# Designing a minibinder against a DsbD N-terminal domain protein

The target is a thiol:disulfide interchange protein DsbD N-terminal domain-containing protein from Bacteroidota.

Target sequence: MIFRYVCIIFSVLHAIGQTPVLWKASTQYLNSNHALTFTFEAEIAPGWHMYSQHLKADGPVPTHFDFSKCPGFIALTGLPEEIGIQREFVPAFGDTLLVFHNRARFIQSATASVLKPFSFDVAIDYMLCNERMCLPPKTEIVHVKSPVK

Starting binder: NEEEEEELEELVEAFREIRDQVPEELREEFAELGEEDYGEFFERYFERIEEFYQQKPEEERENDLPYNRFIHAYVRYQARFYARRFRRRRRRR

Predicted starting complex, target first:
């Protein structure tokens, strides 16, 4: 019983303007040092969900990564790979959608033509919904940098 | 306008099913609205409607099919409304 009330209070605090997601970015060189990955990870509050980059439904905003500030010596390979995606029936839309719960990971492959330090911002568009509401879409700016040597 | 009007009509129909379950002043204001005013009504008052409903026991909320239909219609309307505005802003920038 007390545990139930704590869960309700926690949900209310999230509704009062705090974004129920935390973003982190990390960079890892692969064996060759010219190949690298940028990993973006969203920790999503319980009850909320985020949408795939490849969401086809006319409704929620799909997740989108803007790499326009990536340095020219770094070439991106394809689109980010999605880890943790689920196909789920979402009653509000009467349809099966591609969503993330709890944690979403996006892994962008890339190659560097030269090995030198770098840093740049990536803009991430996303939308969060739960069973009762959606928050306005947001753009989160995450900072990406070469690993510490 | 086109799909938005249809989505809003679905929301209005769903609200009519539950309006006896909302505070009296909101029922009275809704009854006085013209069709062009419904969108603004829901933007203004959805939080109050939801707060009132959340006072019910969770078991009652799960079993209230008319209210669940209203919530689903609102989430759908809201998501699409926000998505359209968001896409417009991105194109202008």
């Amino acid at each position: 019983m007390i545990f139930r009330y704590v869960c309700i209070i926690f949900s209310v605090l999230h509704a009062i303007g705090q974004t129920p997601v935390l973003w982190k970015a990390s960079t890892q060189y692969l064996n060759s040092n010219h190949a690298l990955t940028f990993t973006f990870e969203a920790e999503i509050a319980p009850g909320w969900h985020m949408y795939s980059q490849h969401l086809k439904a006319d409704g929620p905003v799909p997740t989108h990564f803007d790499f326009s500030k990536c340095p020219g010596f770094i070439a991106l390979t394809g689109l980010p790979e999605e880890i943790g995606i689920q196909r789920e029936f979402v009653p509000a839309f009467g349809d099966t959608l591609l969503v993330f719960h709890n944690r979403a990971r996006f892994i962008q492959s890339a190659t560097a033509s030269v090995l030198k330090p770098f840093s740049f911002d990536v803009a991430i568009d996303y939308m969060l919904c739960n069973e009762r509401m959606c928050l306005p879409p947001k753009t989160e700016i995450v900072h990406v940098k070469s690993p510490v040597k | 306008n086109e799909e938005e009007e249809e989505e809003l009509e679905e929301l209005v129909e769903a609200f009519r099913e539950i309006r006896d379950q909302v505070p009296e002043e909101l029922r009275e204001e809704f009854a006085e609205l013209g069709e062009e005013d419904y969108g603004e009504f829901f933007e203004r008052y959805f939080e109050r409607i939801e707060e009132f409903y959340q006072q019910k026991p969770e078991e009652e909320r799960e079993n209230d099919l008319p209210y669940n239909r209203f919530i689903h219609a609102y989430v759908r309307y809201q998501a699409r409304f926000y998505a359209r505005r968001f896409r417009r802003r991105r194109r202008r920038r």

All structures and binding changes here come from a computational model judging predicted interfaces, and none are measured.

## 1. F46Y/R61I/R84Y/F86D

F46Y/R61I/R84Y/F86D is predicted to greatly destabilize the complex relative to the starting binder. The binder's F86 lies against target V61, D125 and P137, whereas D86 keeps only V61. Trading a ring for a negative charge near D125 is the likely problem, though the swap isn't tested alone. Y46 adds a hydrogen bond to the target's R132 backbone, and positions 61 and 84 make no lasting contact either way.

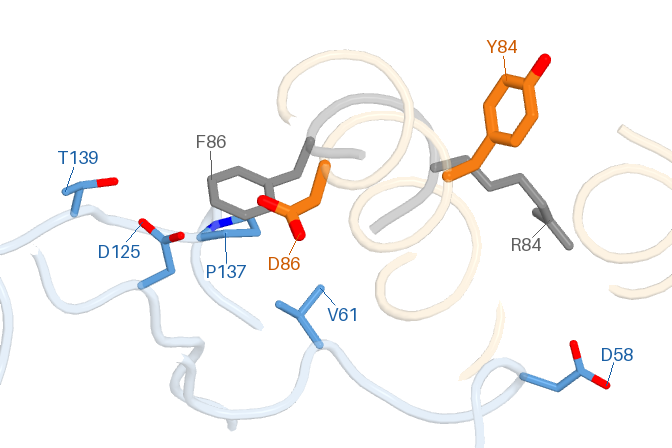
F86D and R84Y with target D58, V61, D125 and P137; old side chains are gray, new ones orange and target residues blue. Here and below, any dashes link polar atoms that lie close in one sampled model; the text goes by what most predictions agree on, which may be fewer bonds.

## 2. F46D/A79I

F46D/A79I gives roughly the same predicted affinity as the start. I79 keeps alanine's contacts with target F93 and C134 and adds P60 and C129, so there seems to be room here. D46 meets target M133, while the binder's R76 loses target F93. Gains and losses may cancel, and the start remains the current lead.

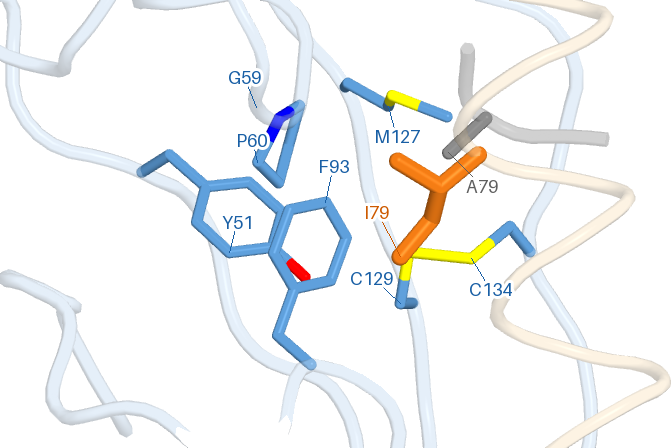
A79I among target P60, F93, C129 and C134.

## 3. F46L/R76I/R84N/R90K

The model places F46L/R76I/R84N/R90K far below the current lead. The binder's R76 hydrogen-bonds to the backbone of target A92 and rests against F93. Isoleucine cannot make that side-chain bond and only touches A92, which probably accounts for some of the drop. K90 preserves the salt bridge to target D125, and neither L46 nor N84 holds a contact.

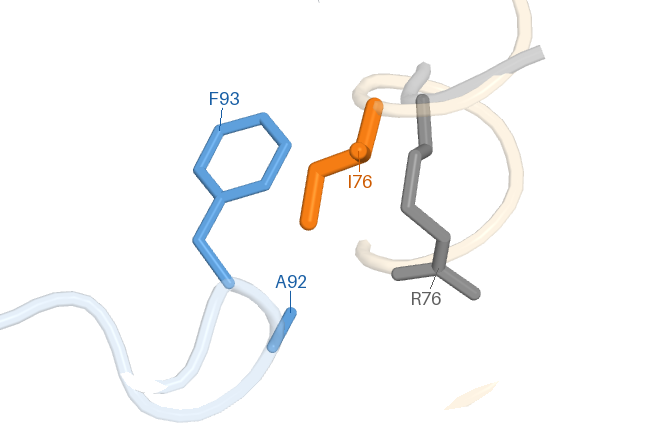
R76I beside target A92 and F93.

## 4. E50D/I71V/A79M/R90V

Predicted binding improves with E50D/I71V/A79M/R90V, and this mutant becomes the current lead. M79 extends beyond target F93 and C134 to G59, P60 and M127, as a long, flexible, nonpolar chain can. D50 and V71 both stay on target R132, with the salt bridge intact.

V90 gives up its bridge to target D125, but the binder's R93 takes over, and its R87 now bonds to the target backbone at G59 and P60. Methionine is a plausible contributor, though the four swaps can't be separated.

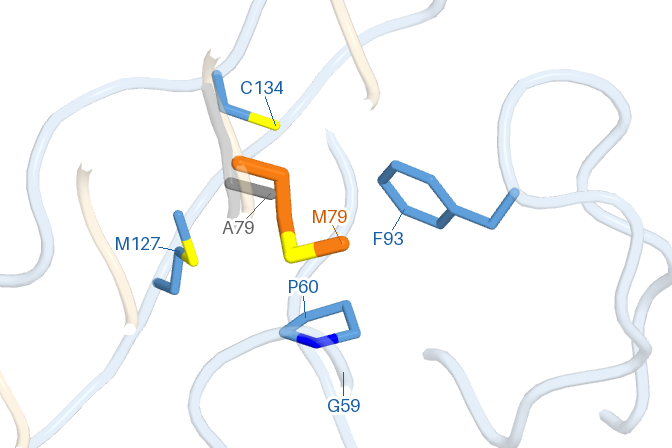
A79M with target G59, P60, F93, M127 and C134.

## 5. R87Y/R93L

R87Y/R93L destabilizes the modelled complex compared with the current lead. Y87 trades backbone hydrogen bonds to target A57, G59 and P60 for packing against V61. L93 loses both the salt bridge to target D125 and a hydrogen bond to T139. Either loss could explain the drop.

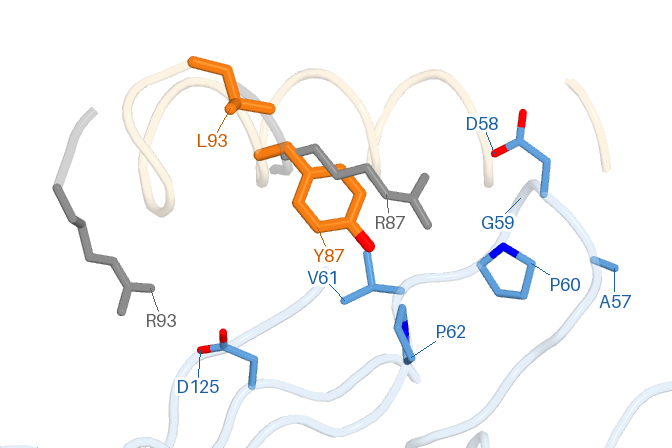
R87Y and R93L with target A57, G59, P60, V61 and D125.

## 6. H72N/R87E

H72N/R87E comes out about even in predicted affinity, so the current lead stays. N72 covers target P91 and A92 just as histidine does. E87 loses the backbone bonds, but the binder's R80 picks up target D58 and G59, perhaps compensating. R87 therefore looks dispensable, which points toward R93L as the costlier swap in mutant 5.

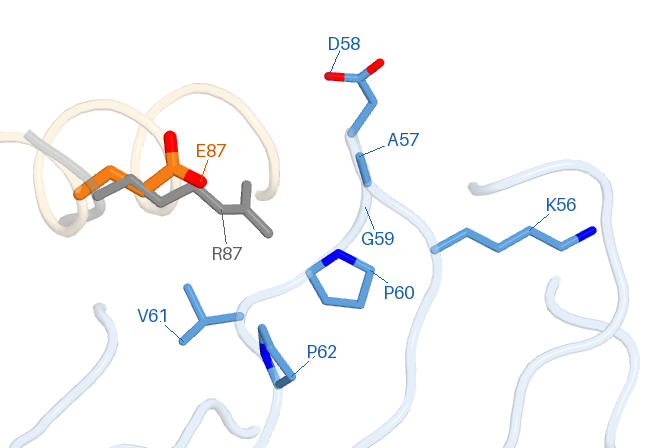
R87E by the target loop containing A57, G59 and P60.

## 7. H72Y/R76Q

The calculation ranks H72Y/R76Q below the current lead. The bulkier Y72 keeps target A92 but loses P91. Q76 drops the hydrogen bond to the A92 backbone and only grazes target F93. Together with mutant 3, this suggests that arginine's reach and hydrogen bonding matter at 76.

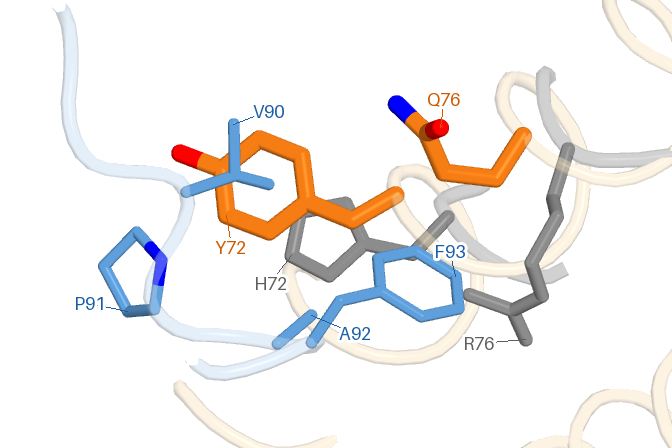
H72Y and R76Q with target P91, A92 and F93.

## 8. R80H/Y82I

With R80H/Y82I, predicted binding worsens sharply, and the model cannot place the binder reliably. In the current lead, R80 only brushes target D58, while Y82 spans target M127 and C134 through P137. A short, branched isoleucine probably cannot cover that broad nonpolar surface, but there are no trustworthy new contacts to check.

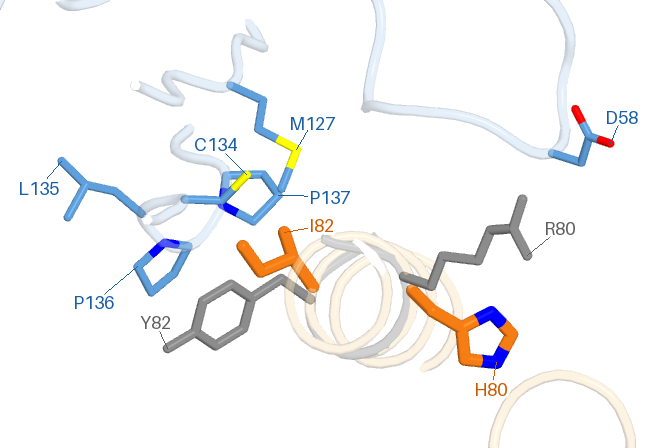
Y82I and R80H, laid onto the earlier design's pose, with target D58, M127 and C134 through P137.

## 9. M79F/V90I

M79F/V90I is predicted to leave the complex much less stable. F79 retains target G59, P60, F93 and C134 but loses M127, while I90 is as marginal on target D125 as valine. A rigid ring may fit less well than methionine, although these modest contact changes don't explain so large a drop.

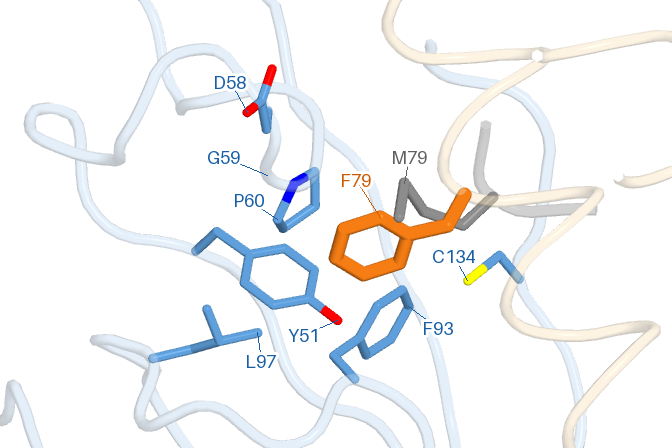
M79F among target G59, P60, F93 and C134.

## 10. Q54W/V75R/A83V/F86M

Q54W/V75R/A83V/F86M brings a large loss of predicted affinity, with no dependable binding geometry. The binder's V75 normally sits against target A92, F93 and R132, so arginine would put a positive charge among nonpolar groups and beside another arginine. F86M also removes the ring from target V61 and P137. Q54 and A83 have only glancing contacts, and no single swap can be blamed.

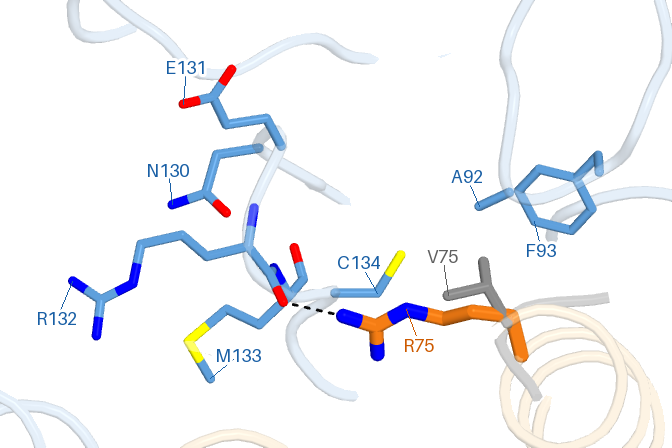
V75R with target A92, F93 and R132.

## 11. F46Y/D50N/M79F/Y82F

F46Y/D50N/M79F/Y82F lands far below the current lead in the prediction. Neutral N50 loses the salt bridge to target R132, and Y46's new bond to that residue's backbone apparently can't make up the losses. F82 keeps tyrosine's contacts except target C134. F79 reaches everything methionine does, M127 included, so if phenylalanine hurts here and in mutant 9, fit is a likelier reason than missing contacts.

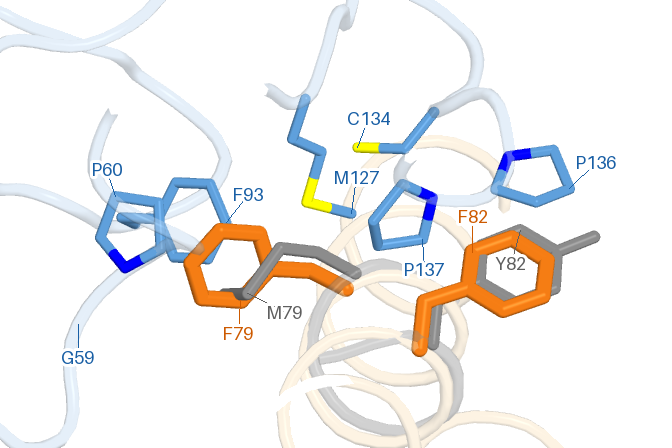
M79F and Y82F with target F93, M127, C134, P136 and P137.

## 12. F86L/R93Q

Computed binding falls steeply with F86L/R93Q. Like aspartate in mutant 1, L86 keeps target V61 but loses D125 and P137, suggesting that being nonpolar isn't enough without the ring's reach. Q93 also lets go of target D125 and T139, so both of the binder's main holds on D125 disappear together.

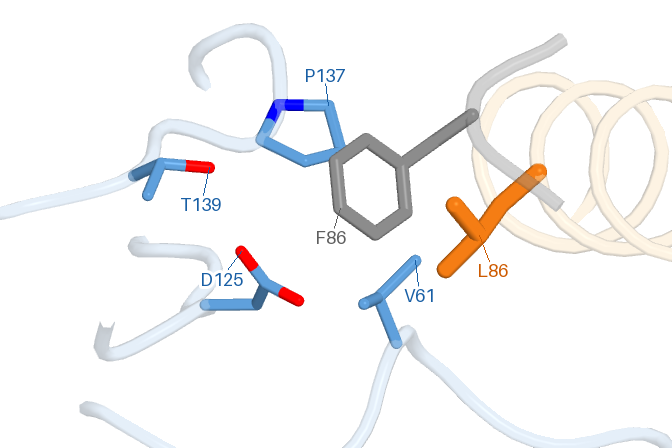
F86L with target V61, D125 and P137.

## 13. V75F/R76I/F86L/R93Q

V75F/R76I/F86L/R93Q strongly destabilizes the predicted complex, leaving its arrangement uncertain. It repeats the pair from mutant 12 and removes the arginine that bonds to target A92. F75 may crowd target A92, F93 and R132, but this background says little about that swap.

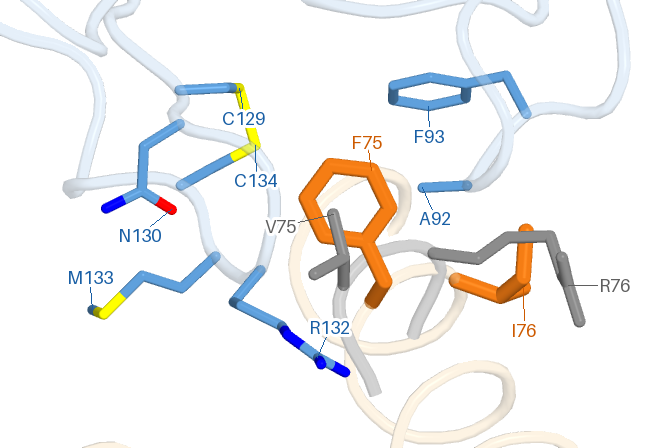
V75F and R76I with target A92, F93 and R132.

## 14. V75L/Q78W

V75L/Q78W gains predicted affinity and becomes the current lead. L75 keeps target A92, F93 and R132 and adds E131, M133 and C134, apparently filling space that valine leaves open. The binder's E47 also comes against target M133. W78 gives up glutamine's hydrogen bond to the target's C134 backbone and makes no persistent contact. That makes leucine the likelier source of the gain, though it isn't tested alone.

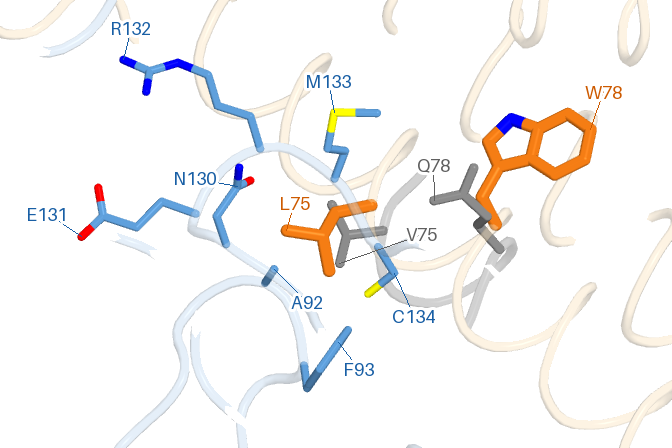
V75L and Q78W with target A92, F93 and E131 through C134.

## 15. V71I/Y74R/L75Y/M79A

The model puts V71I/Y74R/L75Y/M79A far beneath the current lead. Y75 forms hydrogen bonds to target H49 and Y51 but leaves E131 and R132. A79 keeps only target F93 from methionine's contacts, R74 largely loses tyrosine's hold on target M133, and I71 stays on target R132. The new polar bonds seem unable to offset the lost packing.

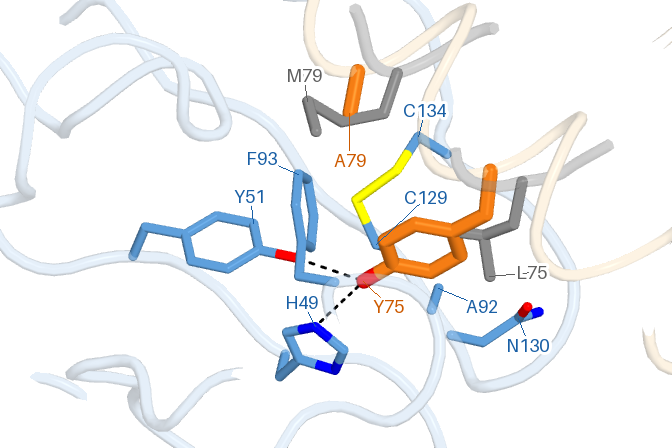
L75Y and M79A with target H49, Y51, F93 and C134.

## 16. E47H/D50G/V71I/Y82H

Predicted binding is much worse with E47H/D50G/V71I/Y82H, and no reliable complex emerges. Glycine removes the charge that pairs with target R132 and may loosen the binder's helix. H82 offers a smaller, more polar ring to target M127 and L135 through P137. Both are plausible causes, while the effects of H47 near target M133 and I71 near R132 are unresolved.

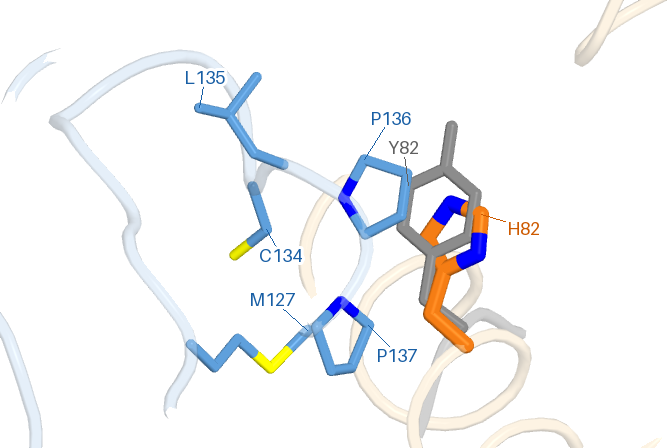
Y82H with target M127, L135, P136 and P137.

## What this target wants

The best design overall is mutant 14, which carries E50D/I71V/V75L/Q78W/A79M/R90V. It ranks above the start and has a confidently predicted interface.

Final binder: NEEEEEELEELVEAFREIRDQVPEELREEFAELGEEDYGEFFERYFERIDEFYQQKPEEERENDLPYNRFVHAYLRYWMRFYARRFRRRVRRR

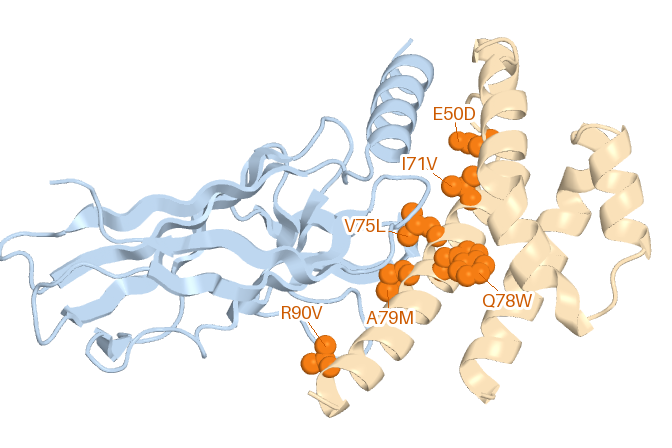
The final complex, with the target pale blue, the binder pale orange and side chains that differ from the start as orange spheres.

Since every mutant combines swaps, the preferences at single positions are inferences. The predictions favor a nonpolar face on the binder's fourth helix. Leucine at 75 and methionine at 79 fill the space around target F93 and C134, while aromatic Y82 and F86 cover the surface running from target M127 and L135 to P137 and V61.

Around that face, they favor an acidic residue at 50 for target R132, arginine at 76 for the target's A92 backbone, and arginine at 93 for target D125. Position 71 accepts valine or isoleucine, 72 accepts histidine or asparagine, and R87 appears replaceable.

The predictions argue against arginine or aromatic rings at 75, phenylalanine or a return to alanine at 79, and smaller side chains at 82 or 86. They also discourage removing the charges at 50, 76 and 93, even when the mutant gains a hydrogen bond elsewhere.